Mutating an antibody Fv against a NETI motif-containing protein

The surface in question is a patch of beta strands, with a neighbouring helix and some loop residues, on a NETI motif-containing protein from Bacillales. It mixes lysine and arginine side chains with hydrophobic ones. All structures and outcomes here come from modelling, and none has been measured in an experiment.

Target: MRKRKEKQSDQPLKKKFIVGDHETLTQCLERMKREGYTPVRRTEKPIFRETSKGPACIGSQCILEGRRMP

Starting Fv: VH: EVQLQQSGPELVKPGASVKISCKASGYTFTSRKINWVKQSPEKSLEWIGEMLPSLEYVTYNQNFKAKATLTVDQSSSTAYMQLKSLTSEDSAVYYCAREGYDDDSDQFPGFDVWGTGTTVTVSS VL: DIQMTQSPASLSASVGATVTITCRTSENIEGQLAWYQQRQGKSPQLLVYAASNLADGVPSRFSGSGSGTQYSLKINSLQSEDVARYYCQHGVYSTFTFGGGTQLEIK

The two are predicted to dock like this:
């Protein structure tokens, strides 16, 4: 009897998911699960923009690293 | 030195609850998943669930969803597992274990550090 | 669930021998398999991850191999300190099933 999940051999075993501008952390986690990934790491990267007084931090980008569940 | 120090042995009565602690040291607590494993003579090693502390993201083995609750206190670098409605079948050694991480590999890294173990004995 | 069949259940060999422990799975697990050693009264210790990668600090006389549904742990030049119970574990489908274990003894 076949299992419901299909093998996805073409997808990488590890993948980074950027939390989108109009996406919550929970929605990103759900998207990761739908693609067959479980989260293994969270990273916050600051976003800088050049100003007349040098670089200034204007926010951060959340990146979730996922491991594929083959 | 990376260590997972677990709380001491518990002798409890049927129907009670117990909360086991797992204090991490020697690494950044939030960077790795913590898993919980039951070791009993009947079923050997059984995976209970995993916790990614940075997200407080929990996944349970379906067989343990009604039995176990996984939490963390990030400020103390401590993971917890609560077991409820204890019966004699819950008598076992319980381990916490850190999931490994390998920057050079996309593959399952195994559980690279194990806790000291907590023996739970449910009185008959 | 993926079944894990570990063999033999127990084995006895002389110091210096080469032994092999086998883990078979009911489905292809794509090399997502780990091996653990548990000495009596101690916590398990990781030996091999991803089928063939030796964990840090593990002696080179241990090696893992296999693919698909069949995997092996090999111990060359068996030492007296290798007396332990050995477990395989898969890491697919957000579940982590362990094999039943293999008890290794010295003759």
């Amino acid at each position: 009897m076949r299992k419901r999940k299909e093998k996805q051999s073409d997808q990488p075993l590890k993948k980074k998911f950027i939390v989108g501008d109009h996406e919550t952390l929970t929605q990103c986690l759900e998207r990761m699960k739908r693609e067959g990934y479980t989260p293994v790491r969270r990273t916050e990267k600051p976003i800088f923009r050049e100003t007349s007084k040098g670089p200034a931090c204007i926010g951060s980008q959340c990146i979730l690293e996922g491991r594929r569940m083959p | 030195e990376v260590q997972l120090q677990q709380s001491g042995p518990e002798l409890v009565k049927p129907g009670a609850s117990v909360k086991i602690s797992c204090k991490a040291s020697g690494y950044t607590f939030t960077s790795r998943k913590i898993n919980w494993v039951k070791q009993s003579p009947e079923k050997s090693l059984e995976w209970i669930g995993e916790m990614l502390p940075s997200l407080e993201y929990v996944t349970y083995n379906q067989n343990f969803k009604a039995k176990a609750t996984l939490t963390v206190d990030q400020s103390s670098s401590t993971a917890y597992m609560q077991l409820k409605s204890l019966t004699s079948e819950d008598s076992a050694v319980y381990y916490c274990a850190r999931e490994g991480y390998d920057d050079d590999s996309d593959q399952f890294p195994g559980f690279d550090v194990w806790g000291t173990g907590t023996t739970v004995t449910v009185s008959s | 669930d993926i079944q894990m069949t570990q063999s033999p259940a127990s084995l006895s060999a002389s110091v210096g021998a080469t032994v092999t422990i086998t883990c078979r799975t009911s489905e292809n697990i794509e090399g997502q398999l780990a091996w653990y050693q548990q000495r009596q009264g101690k916590s398990p210790q990781l030996l091999v991850y991803a089928a063939s990668n030796l964990a840090d600090g593990v002696p080179s006389r241990f090696s893992g191999s296999g693919s698909g549904t069949q995997y092996s742990l090999k111990i060359n030049s068996l030492q007296s300190e290798d007396v332990a119970r050995y477990y395989c574990q898969h890491g697919v489908y957000s579940t982590f099933t362990f094999g039943g274990g293999t008890q290794l003894e010295i003759k």

HC and LC are the binder's heavy and light chains, each numbered sequentially. Every trial is compared with the parent, the best design so far. The starting Fv has no reliable docking position, so its contacts cannot be assigned.

Trial 1 is LC V92N, replacing a small hydrophobic residue in CDR-L3 with a polar amide. Predicted affinity is essentially unchanged, and the parent stays. The model still cannot place the binder with confidence.

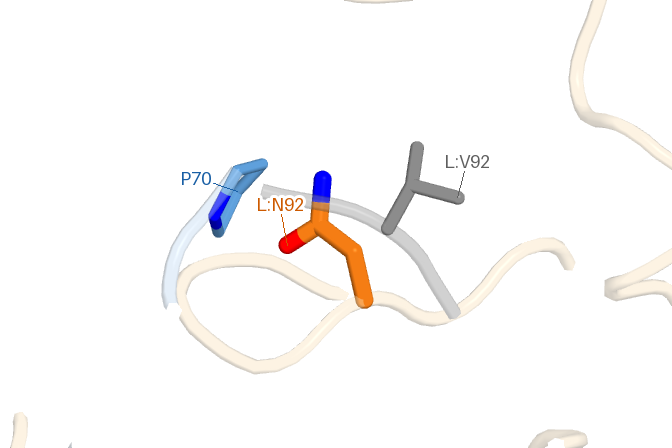
LC V92N near target P70, with the old binder overlaid on the new pose, the old side chain gray, the new one orange and the target blue. Here and below, any dashes link polar atoms that lie close in one sampled model; the discussion ignores those that don't recur across predictions.

Trial 2, LC E27K, reverses a charge in CDR-L1. It ranks about the same and is not kept. Docking remains uncertain, so this says little about the target's charge preferences.

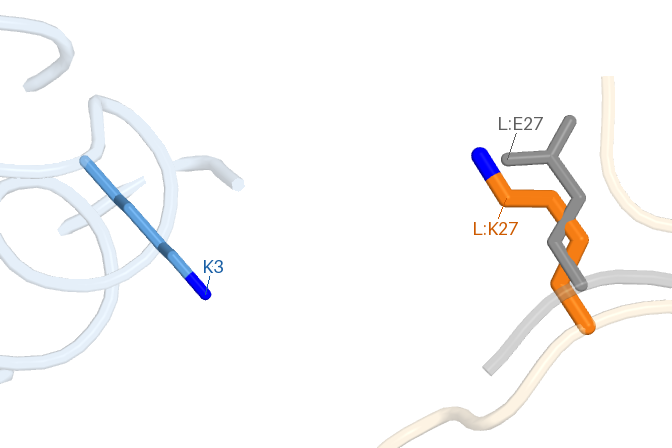
LC E27K with target K3.

Trial 3 makes HC R32N in CDR-H1, where the arginine has no assignable partner. The variant is expected to be a stronger binder and becomes the parent. A well-defined pose now appears, with HC N32 just grazing target R41. So light a contact hardly explains the gain; more likely, removing a positive charge helps the loop approach an arginine-rich surface.

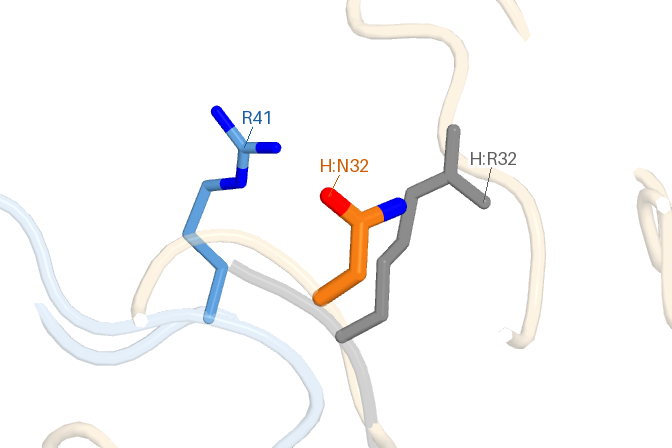
HC R32N with target R41.

Trial 4 combines HC S54Y and L55Q in CDR-H2. The serine lies against target R42, sharing a backbone hydrogen bond with it, while the leucine nestles among target L25, P39, R42 and L64. Predicted affinity falls sharply, and the pose becomes unreliable. Glutamine probably suits that largely hydrophobic hollow poorly, and tyrosine may crowd R42, but the two effects cannot be separated.

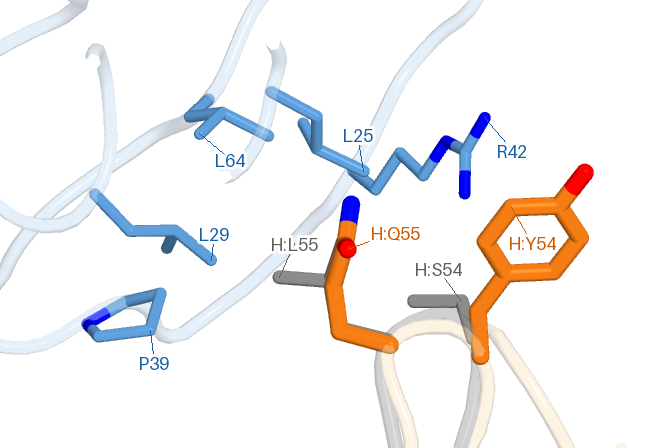
HC S54Y and L55Q overlaid on the parent's pose, with target L25, L29, P39, R42 and L64.

Trial 5 is HC D102G, at a CDR-H3 residue that makes a backbone hydrogen bond to target K14. It ranks far worse, with no dependable pose. Glycine keeps its backbone groups, so the cause may be a floppier loop or the loss of negative charge near a basic surface.

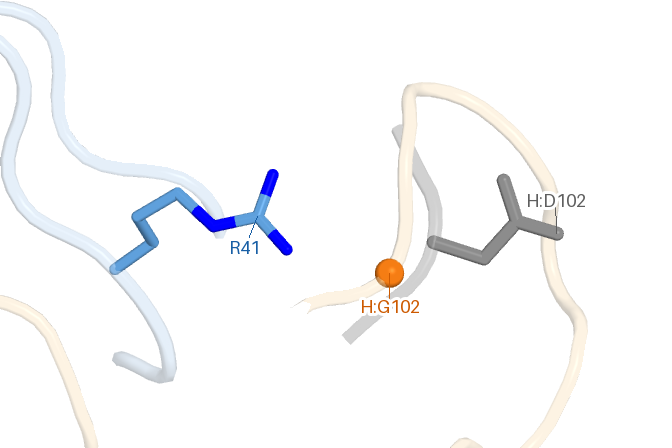
HC D102G with target R41.

Trial 6 brings together HC K33W, D103R and P109W. In the parent, the lysine rests on target V40, the aspartate sits close to the like-charged target E65, and the proline brushes target R67. A much weaker binder is expected, and the binder no longer docks convincingly. Two bulky rings and an extra arginine may each be at fault; any relief of repulsion with E65 fails to make up for the rest.

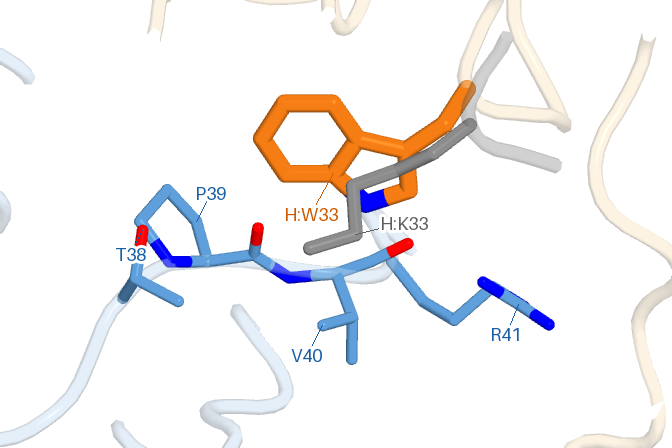
HC K33W with target T38, P39, V40 and R41.

Trial 7 tests HC L52W, where the CDR-H2 leucine lies along target P39, V40 and R41. Predicted affinity falls a long way. The pose is lost too, which suggests that tryptophan is too large for the space beside this strand.

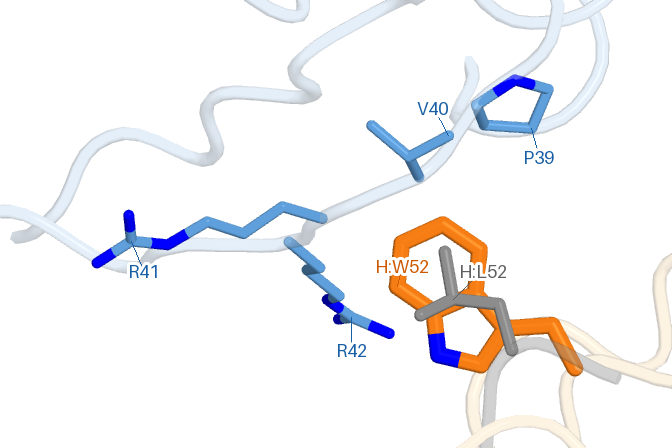
HC L52W with target P39, V40, R41 and R42.

Trial 8 pairs HC P109Q with LC Y93S. The proline only skims target R67, whereas the CDR-L3 tyrosine leans on target M69 and P70. The pair ranks worse, and its placement is uncertain. Losing the ring's contacts or the proline's rigidity could matter, but this trial cannot tell which.

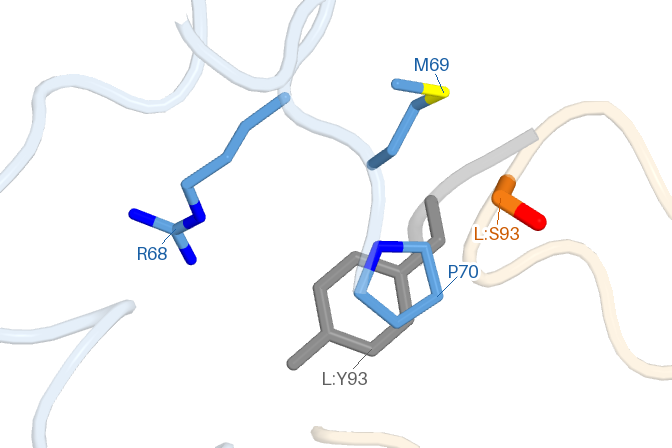
LC Y93S with target R68, M69 and P70.

Trial 9 changes two tyrosines, through HC Y57S and Y101L. The first, in CDR-H2, covers target L29 and P39. The second, in CDR-H3, lies against target R41 and E65 and hydrogen bonds to E65. This design is expected to be a far weaker binder, and no firm pose emerges. Serine offers little hydrophobic surface and leucine has no hydroxyl, so both sites plausibly suffer.

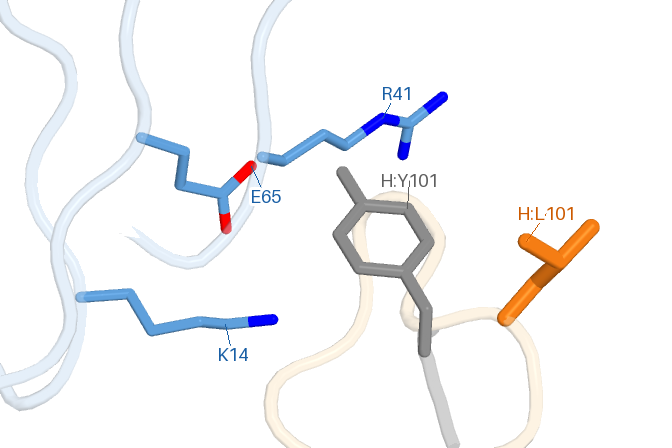
HC Y101L with target K14, R41 and E65.

Trial 10 makes HC Y57R alone, again replacing the ring over target L29 and P39. It ranks far worse and cannot be docked reliably. Arginine is large, so size alone is apparently insufficient: this spot seems to want an uncharged, hydrophobic face.

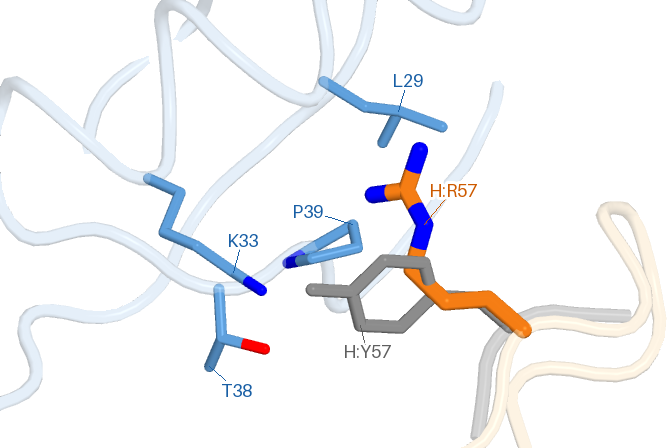
HC Y57R overlaid on the parent's pose, with target L29, K33, T38 and P39.

Trial 11 combines HC K33L, at the lysine touching target V40, with LC Y93S, at the tyrosine touching target M69 and P70. Predicted affinity rises greatly, and both mutations enter the parent. HC L33 keeps the V40 contact, while LC S93 retains only P70. Target R67 gains a salt bridge with HC E50 and a contact with LC F96.

A plausible reading is that leucine matches the valine better and removes a positive charge that discouraged R67 from settling in. LC Y93S also appears in the weaker variant of trial 8, which points toward HC K33L, but neither is tested alone.

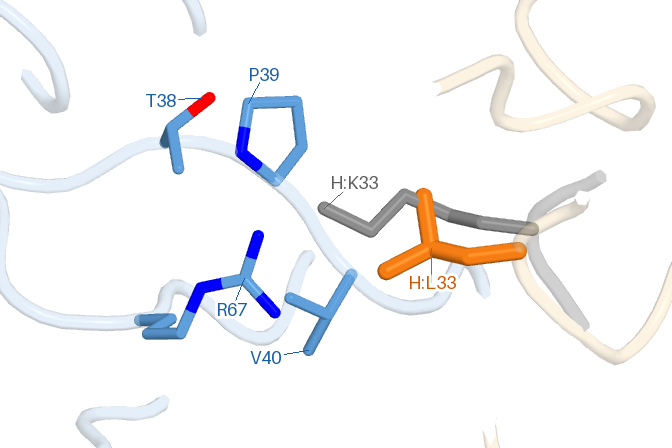
HC K33L with target T38, P39, V40 and R67.

Trial 12 is HC L52I with Y101S. The leucine spans target P39, V40 and R41, and the tyrosine holds target R41 and E65. The result ranks far worse. HC I52 no longer reaches R41, and HC S101 loses E65 and scarcely meets R41. The backbone hydrogen bonds from HC S31 to target R41 and from HC S54 to target R42 also disappear.

New links form from HC D103, HC Q107 and LC S94 to target R41, K14 and R68, respectively. They do not compensate, which suggests that the close fit around R41 and R42 matters more.

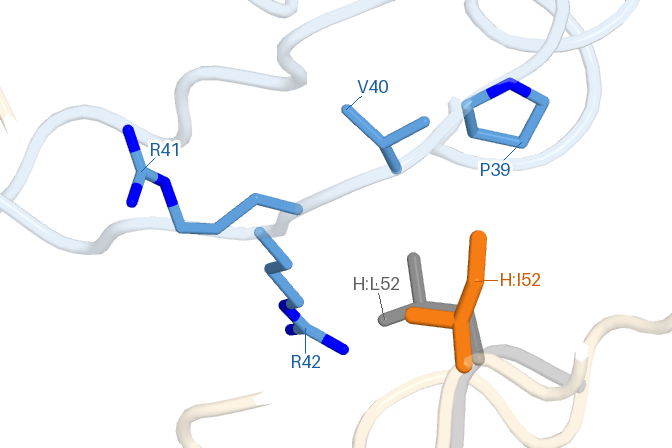
HC L52I with target P39, V40, R41 and R42.

Trial 13 puts HC L52F, at the same leucine, together with HC D103S. The aspartate now forms a salt bridge with target K16, though it remains near target E65. Predicted affinity falls. HC F52 keeps the leucine's contacts and adds target R42, but HC S54 loses its hold on R42, and HC S103 has no lasting partner. The ring may displace its neighbour, or the lost salt bridge may outweigh the relieved repulsion.

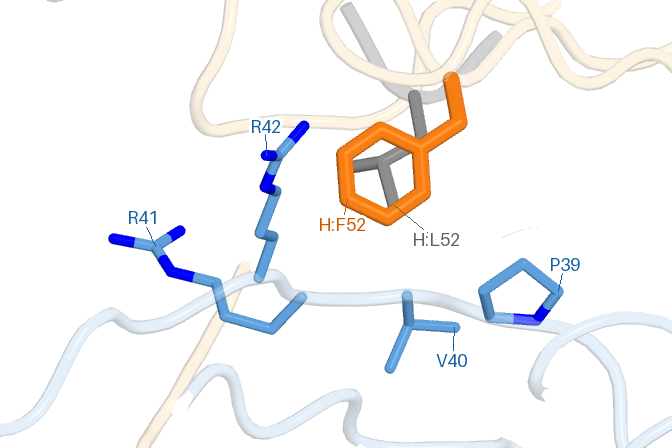
HC L52F with target P39, V40, R41 and R42.

Trial 14 makes HC S31D and N32S in CDR-H1. The serine has a backbone hydrogen bond to target R41, which the asparagine touches lightly. The ranking hardly moves, so the parent stays. HC D31 keeps that bond and adds close contact and a salt bridge with R41, while HC S32 still only grazes it. Meanwhile HC Y101 loses its packing against target E65, HC D103 moves away from E65, and HC D102 loses its bond to target K14. Gains and losses may simply cancel.

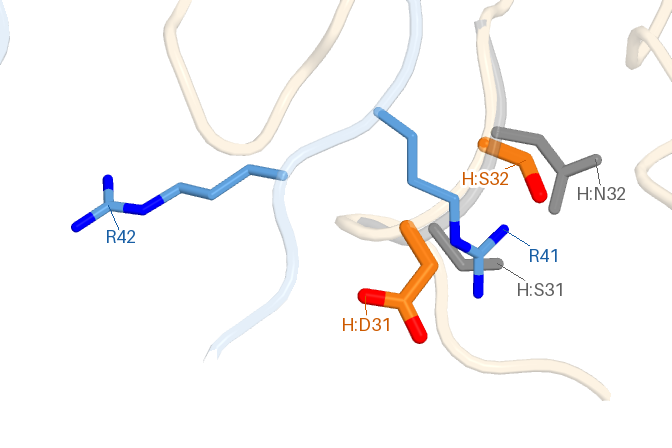
HC S31D and N32S with target R41 and R42.

Trial 15 combines HC S31D, Y57F and P109Q. The serine has its backbone bond to target R41, the tyrosine covers target L29 and P39, and the proline has no persistent contact in this parent. The variant is expected to be a stronger binder, and all three mutations are kept. HC D31 again forms the salt bridge, HC F57 retains both hydrophobic partners, and HC Q109 makes no stable contact. HC D102 lets go of target K14, and HC D106 of target L13. The salt bridge and a less polar ring are both reasonable explanations, but no mutation can be credited individually.

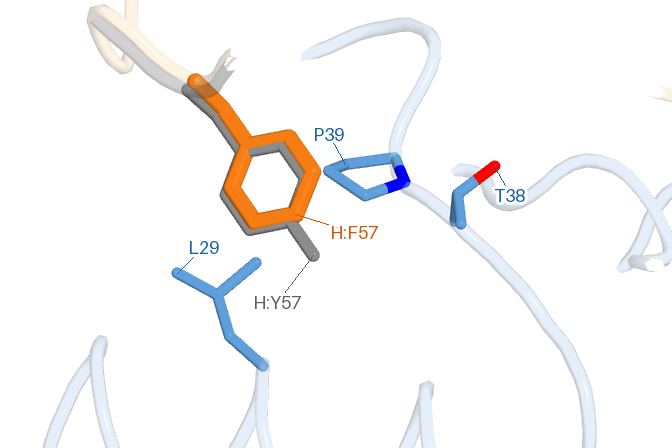
HC Y57F with target L29, T38 and P39.

That variant is the best overall. It carries HC S31D, R32N, K33L, Y57F and P109Q plus LC Y93S, ranks far better than the start, and has a confidently modelled interface.

Final Fv: VH: EVQLQQSGPELVKPGASVKISCKASGYTFTDNLINWVKQSPEKSLEWIGEMLPSLEFVTYNQNFKAKATLTVDQSSSTAYMQLKSLTSEDSAVYYCAREGYDDDSDQFQGFDVWGTGTTVTVSS VL: DIQMTQSPASLSASVGATVTITCRTSENIEGQLAWYQQRQGKSPQLLVYAASNLADGVPSRFSGSGSGTQYSLKINSLQSEDVARYYCQHGVSSTFTFGGGTQLEIK

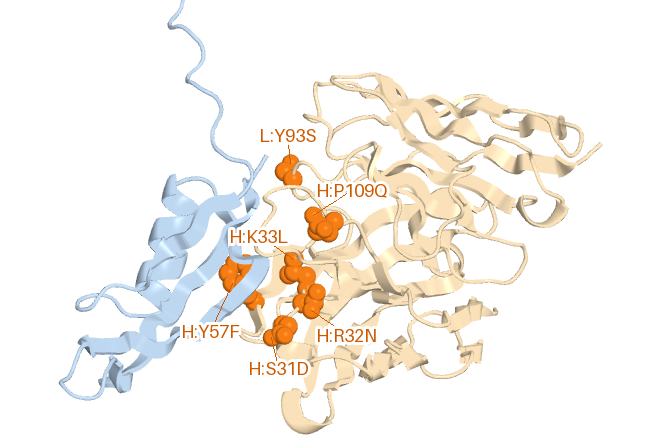
The final complex, with the target pale blue, the binder pale orange and side chains that differ from the start shown as orange spheres.

For this target, the predictions favor well-fitted hydrophobic side chains over target L25, L29, P39, V40 and L64. That means leucines at HC 33, 52 and 55 and an aromatic ring at HC 57, with the small HC S54 beside target R42. They also favor keeping HC Y101, whose ring and hydroxyl suit target R41 and E65.

Around this core, the preferred design meets positive charges with acids: HC D31 with target R41, HC E50 and E99 with target R67, HC D103 with target K16, and LC E30 with target R68. LC S94 and F96 also hold R67. Several of these contacts are never tested by mutation, so their individual value is uncertain.

The predictions disfavor arginine at HC 32 or 57, tryptophan at HC 52 and glycine at HC 102. Less certainly, since these come in combinations, they argue against lysine or tryptophan at HC 33, a polar residue at HC 55 and replacing the tyrosine at HC 101. Extra contacts appear to be a poor trade when they disturb the fit along the target strand from P39 to R42.